# A minibinder for a DUF2383 domain-containing protein

The target is a DUF2383 domain-containing protein from Planctomycetota.

Target sequence: MNHQADIDTLNALLAAEYGSLVHRLAEAGAHVTWPAAGDHQIVQQMLRETQAHQAALAEAILRLRGAPRPPTYPTSVGGVHYLKLSFLMPQVIANVRNLVRLYEAARVVDKAAAQVVRRHLDDHRRHLTELERLHATLPRQAS

Starting binder: MTPEERFDRLYDRFVAEFFRARSPRERRRAFRRFERRLRRLLRYQLRNYPRERARAFRVNFRIYLQVARHILRALS

All structures and effects on binding described here are computed predictions, not measurements.

## Helix 3 against target Y18 and E27

The first mutant is Q66W, on binder helix 3, where the glutamine packs against target Y18. Following Q66W, the binder is predicted to bind much more weakly. The tryptophan reaches target Q54 and A55 as well as Y18, but binder I63 loses target P71. The ring is probably too bulky to fit without disturbing its neighbours. The starting sequence remains the working design.

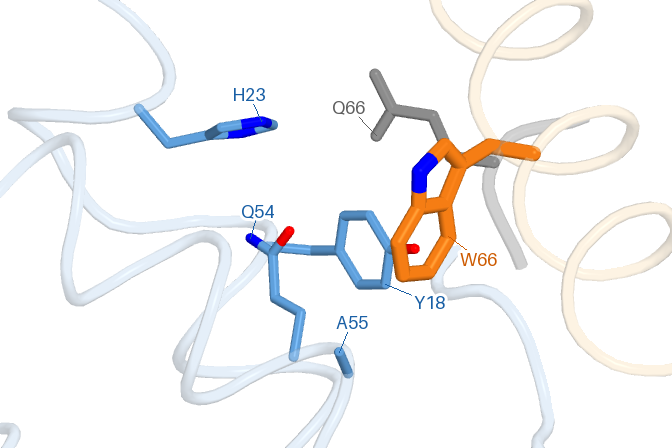
Q66W near target Y18, Q54 and A55, with the old side chain gray, the new one orange and target residues blue. Only one of the repeated predictions is pictured each time, with dashes for its possible hydrogen bonds; only those that persist from model to model count as bonds in the text.

One turn along, H70I replaces a histidine that hydrogen-bonds to target Y18 and rests on A55 and A58. The sequence containing H70I is predicted to bind more tightly, and becomes the working design. Isoleucine keeps both alanine contacts, while binder Q66 takes over the hydrogen bond to Y18. An aliphatic side chain likely suits these methyl groups better than a polar ring does.

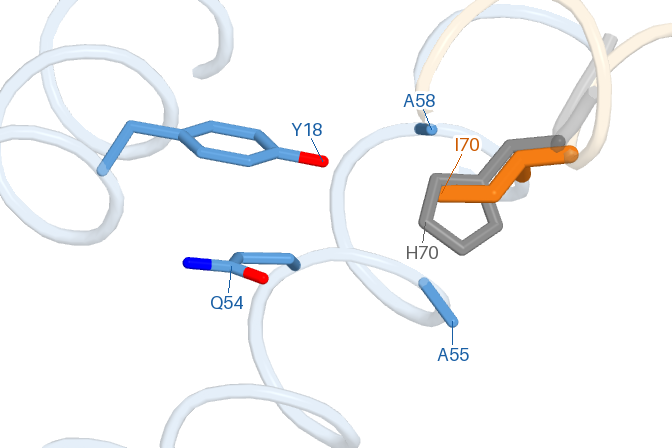
H70I beside target Y18, A55 and A58.

R62E+I63A changes an arginine paired with target E27 and an isoleucine packed on target Y18, P70 and P71. For this variant, predicted affinity declines sharply. The glutamate hardly reaches E27, and the alanine only grazes the prolines. Like charges facing each other and lost hydrophobic packing could both contribute, and the pair is dropped.

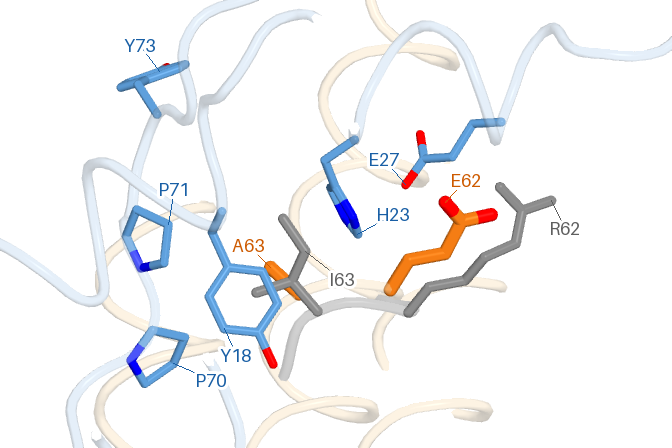
R62E+I63A with target Y18, E27, P70 and P71.

In R55V+Q66L, the arginine only brushes target A28 and H81, whereas the glutamine packs on and hydrogen-bonds to Y18. With these mutations, modelled binding is far weaker. The valine finds no stable partner, the leucine makes only glancing contact with Y18, and binder R62 loses its salt bridge to E27. Leucine cannot supply a side-chain hydrogen bond, but either mutation could be responsible. Neither is kept.

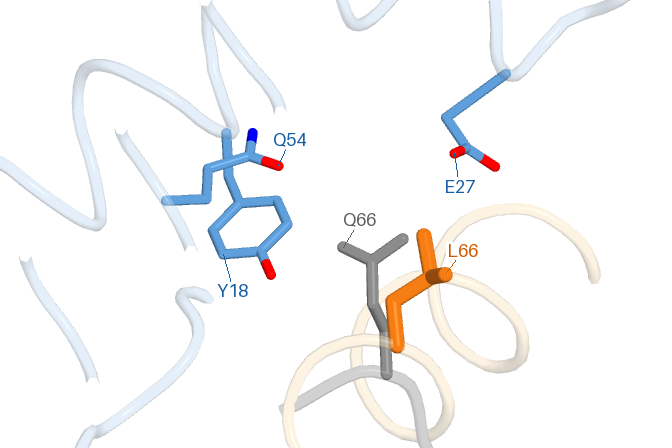
Q66L near target Y18, E27 and Q54.

## Target L62 and the proline-rich loop

On binder helix 1, F19Y adds a hydroxyl to a ring that packs on target L62. This sequence is expected to bind more loosely. The tyrosine hydrogen-bonds to the backbone of target G66 but leaves L62, apparently a poor exchange for hydrophobic contact. F19 stays.

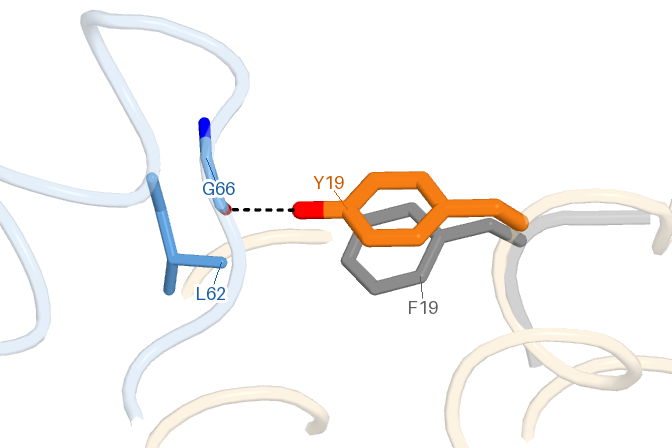
F19Y beside target L62 and G66.

Y64H+A74H alters a tyrosine that packs on target P70 and hydrogen-bonds to T72, and an alanine that barely reaches target E59 and L62. Predicted affinity improves, and both histidines join H70I in the working design. H64 keeps the tyrosine's contacts and also packs on T72, while H74 settles against L62.

Helix 1 adjusts too. Binder E4 gains target P74, F7 gains T72, and D8 swaps its salt bridge with target R69 for a hydrogen bond to T72. The smaller ring at 64 may let the loop sit closer, and H74 may help cover L62, but their contributions cannot be separated.

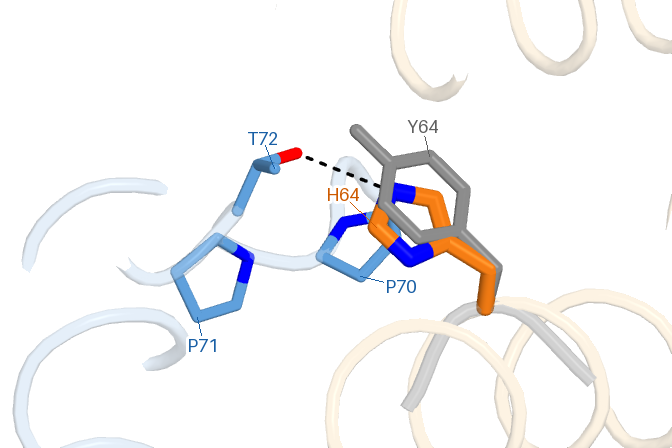
Y64H against target P70, P71 and T72.

I63L moves the branch point of a side chain now nestled among target Y18, H23, P70 and Y73. Following I63L, the binder is predicted to bind more weakly. Leucine keeps Y18 and Y73 but loses H23 and P70, and binder Q66 loses its hydrogen bond. With size unchanged, shape is the likely explanation, and isoleucine is retained.

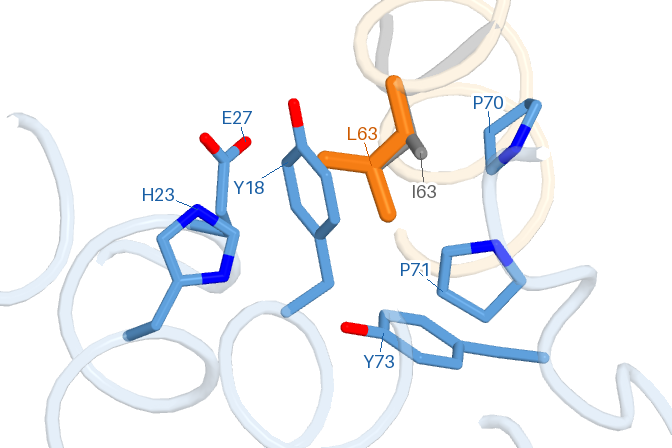
I63L among target Y18, H23, P70 and Y73.

Y11W enlarges a binder ring that lies along target P68, R69 and P70 and hydrogen-bonds to the P68 backbone. The computed tightness of binding is essentially unchanged. Tryptophan preserves the hydrogen bond and the packing on R69 and P70, though not on P68, and binder D8 regains R69. Either aromatic donor seems to serve, and the working design keeps Y11.

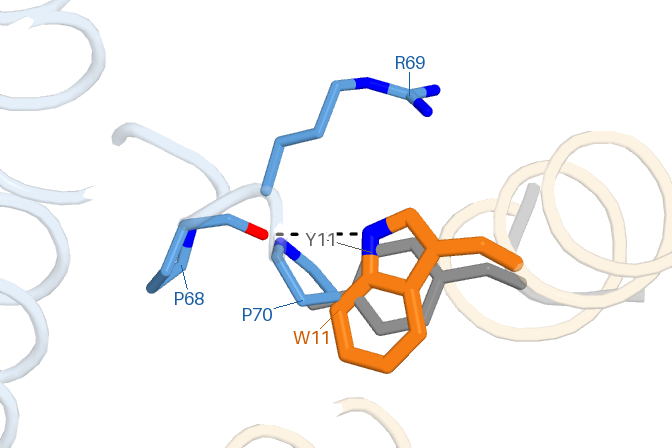
Y11W along target P68, R69 and P70.

I71V trims a side chain that packs on target L62 and P68. Predicted affinity holds steady. Valine still reaches both, so the extra carbon appears dispensable. Elsewhere, binder R55 replaces R62 as the partner of target E27, suggesting that this salt bridge need not come from one particular arginine. The mutation is not carried forward.

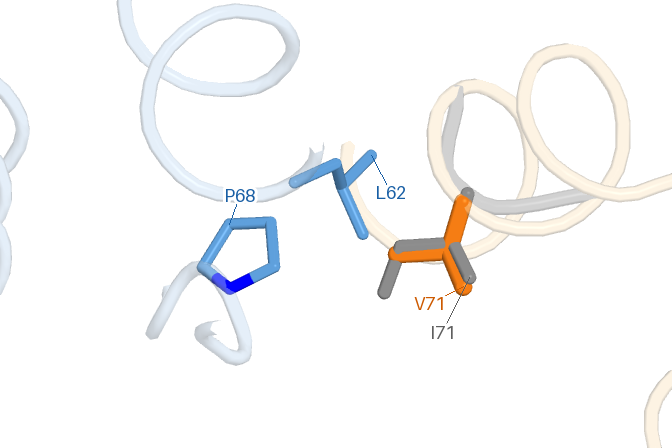
I71V against target L62 and P68.

## The patch around target A58, L62 and P68

I70V+I71L changes neighbouring isoleucines, the first on target A55 and A58, the second on L62 and P68. After these mutations, the binder is expected to bind much more weakly. L71 keeps both partners, but V70 loses A55 and binder Q66 comes away from Y18 altogether. A side chain too short at 70 is a plausible cause, although the leucine may share the blame. Both isoleucines stay.

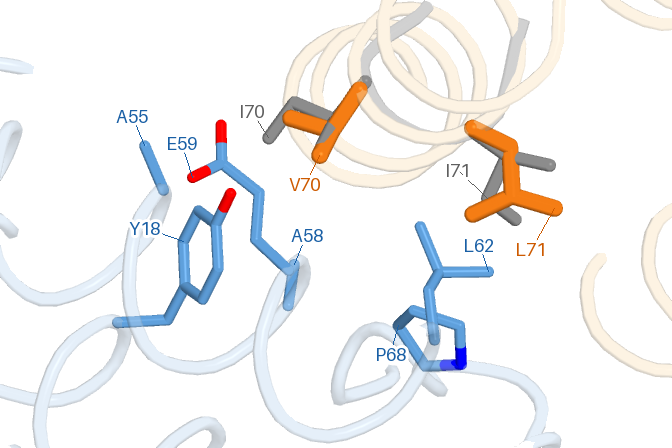
I70V+I71L with target Y18, A55, A58, L62 and P68.

V67Y+I71K replaces a valine set against target Y18, P68 and P70, along with the isoleucine on L62 and P68. This sequence is predicted to bind far more loosely and is discarded. The complex cannot be modelled reliably, so there are no new contacts to interpret. A large ring in a snug site and a charge on a hydrophobic patch are both plausible liabilities.

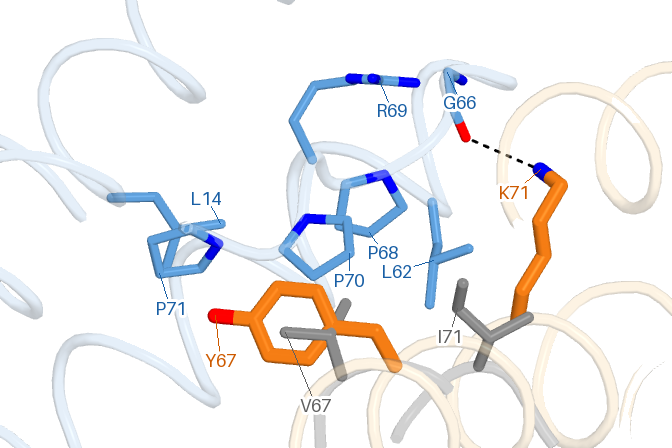
V67Y+I71K near target L62, P68 and P70.

F19L removes the binder ring that now touches target A67 as well as L62. For the F19L variant, modelled affinity declines. Leucine makes no lasting contact with the target, probably because it lacks the reach. Both replacements at 19 thus give up L62, and phenylalanine remains.

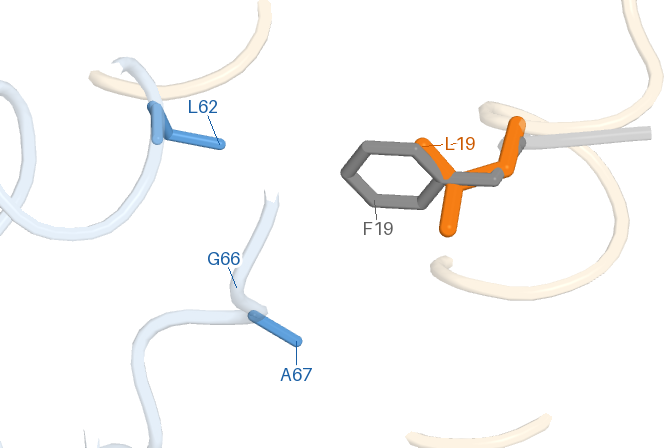
F19L near target L62 and A67.

I71W puts a large ring where isoleucine meets target L62 and P68. Following I71W, predicted binding is weaker. Tryptophan holds both and adds target A67, but binder F19 loses L62. The ring seems to intrude on space that F19 uses, and it is not adopted.

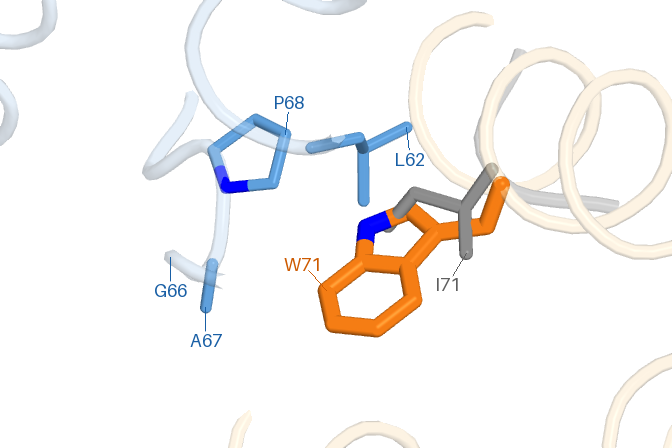
I71W against target L62, A67 and P68.

## Helix 3 between the target's helices and loop

Q66H exchanges the glutamine that packs on and hydrogen-bonds to target Y18 for another polar residue. The sequence containing Q66H is expected to bind about as tightly as before. Histidine reproduces both interactions, with some reshuffling of contacts elsewhere. A modestly sized polar group appears sufficient, and Q66 stays in the working design.

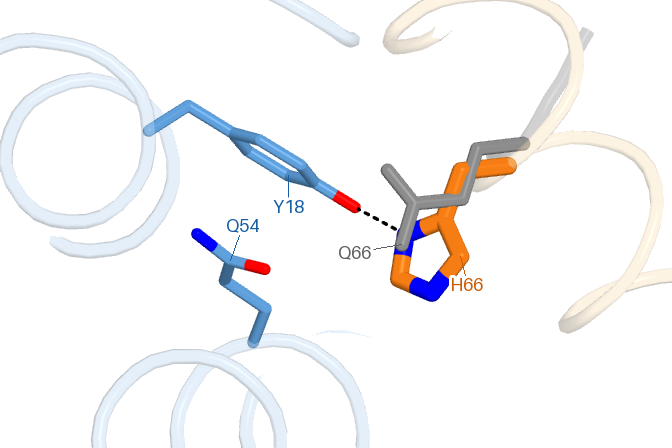
Q66H beside target Y18 and Q54.

P3S+V67W changes a proline that only skims target T75 and the valine on Y18, P68 and P70. Predicted affinity falls steeply. The serine has no persistent contact, while the tryptophan keeps the prolines but trades Y18 for target L14 and A58. Binder F7, F19 and R55 lose their packing on target T72, L62 and A28, respectively. Crowding at 67 is the likelier cause, though it is not tested alone, and both mutations are dropped.

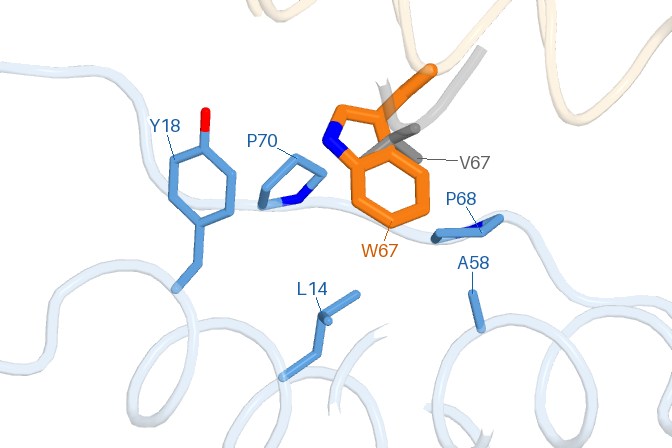
V67W among target L14, Y18, A58, P68 and P70.

I70L swaps the isoleucine on target A55 and A58 for its isomer. Following I70L, the binder is predicted to bind about as strongly as before. Leucine covers both alanines, so branching seems less important here than at 63. Binder Q66 loses its hydrogen bond to Y18 without evident cost, which argues against that bond being essential. I70 is retained.

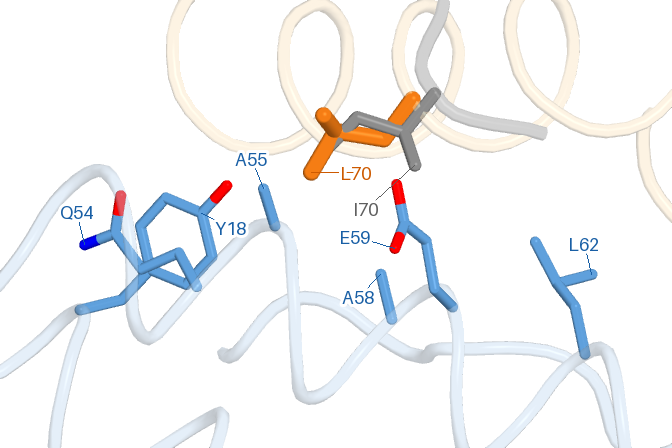
I70L against target Y18, A55 and A58.

D8E+I71T lengthens the aspartate hydrogen-bonded to target T72 and puts a small polar residue in place of the isoleucine on L62 and P68. Computed binding is about as tight as before. E8 packs on T72 without the hydrogen bond, and T71 holds L62 but not P68. Both positions seem fairly forgiving, unless the effects cancel. The working design is unchanged.

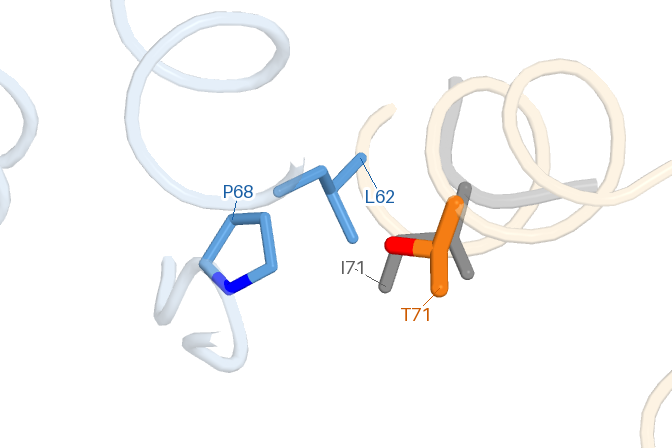
I71T near target L62 and P68.

Q66Y offers an aromatic ring in place of the glutamine bonded to and packed on target Y18. For this variant, predicted affinity declines. Tyrosine packs on Y18 without a hydrogen bond, and binder F19 loses target L62. As with tryptophan, bulk may shift the binder's seating, and the mutation is left out.

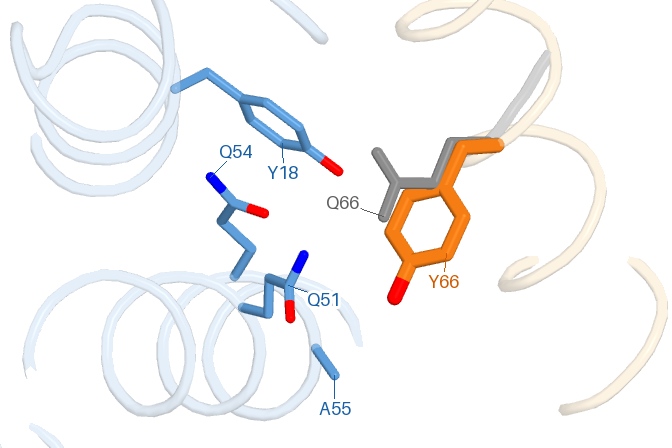
Q66Y near target Y18, Q51, Q54 and A55.

## What the target wants from a binder

The best design carries Y64H+H70I+A74H. It is predicted to bind much more strongly than the starting binder, and its interface is modelled with confidence.

Final binder: MTPEERFDRLYDRFVAEFFRARSPRERRRAFRRFERRLRRLLRYQLRNYPRERARAFRVNFRIHLQVARIILRHLS

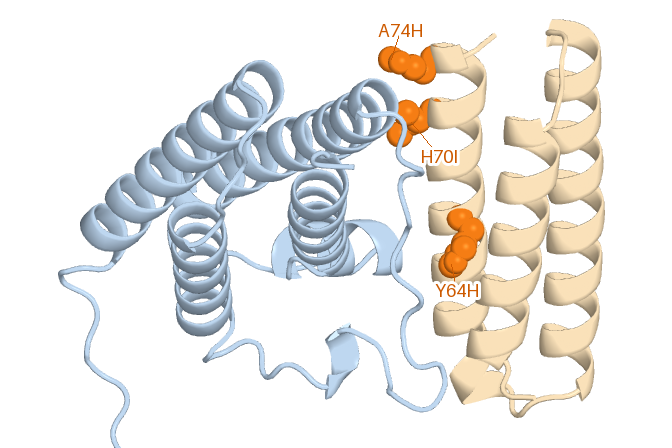
The final complex, with the target pale blue, the binder pale orange and the side chains that differ from the start as orange spheres.

The predictions favor closely fitted aliphatic side chains along binder helix 3. These are isoleucine at 63 and valine at 67 against target Y18 and P70, isoleucine or leucine at 70 on target A55 and A58, and isoleucine or valine at 71 on target L62 and P68. Binder position 66 does best with glutamine or histidine beside Y18. Histidines at 64 and 74 are favored as a pair, meeting target T72 and L62, respectively.

On binder helix 1, the models prefer phenylalanine at 19 for target L62 and accept tyrosine or tryptophan at 11 along the loop. Binder E4, R53 and N60 hydrogen-bond to the loop at target Y73 or T75, and D12 pairs with target R69, though none of these is tested by mutation. An arginine facing target E27 also looks worth keeping.

The predictions disfavor large aromatics at binder positions 66 and 71, probably also at 67, and replacements that give up packing at 19 or 63. Charge reversal at 62, valine at 70 and lysine at 71 are suspect, but appear only in double mutants. Reaching more target residues does not by itself improve predicted binding, especially when a larger side chain costs its neighbours their contacts.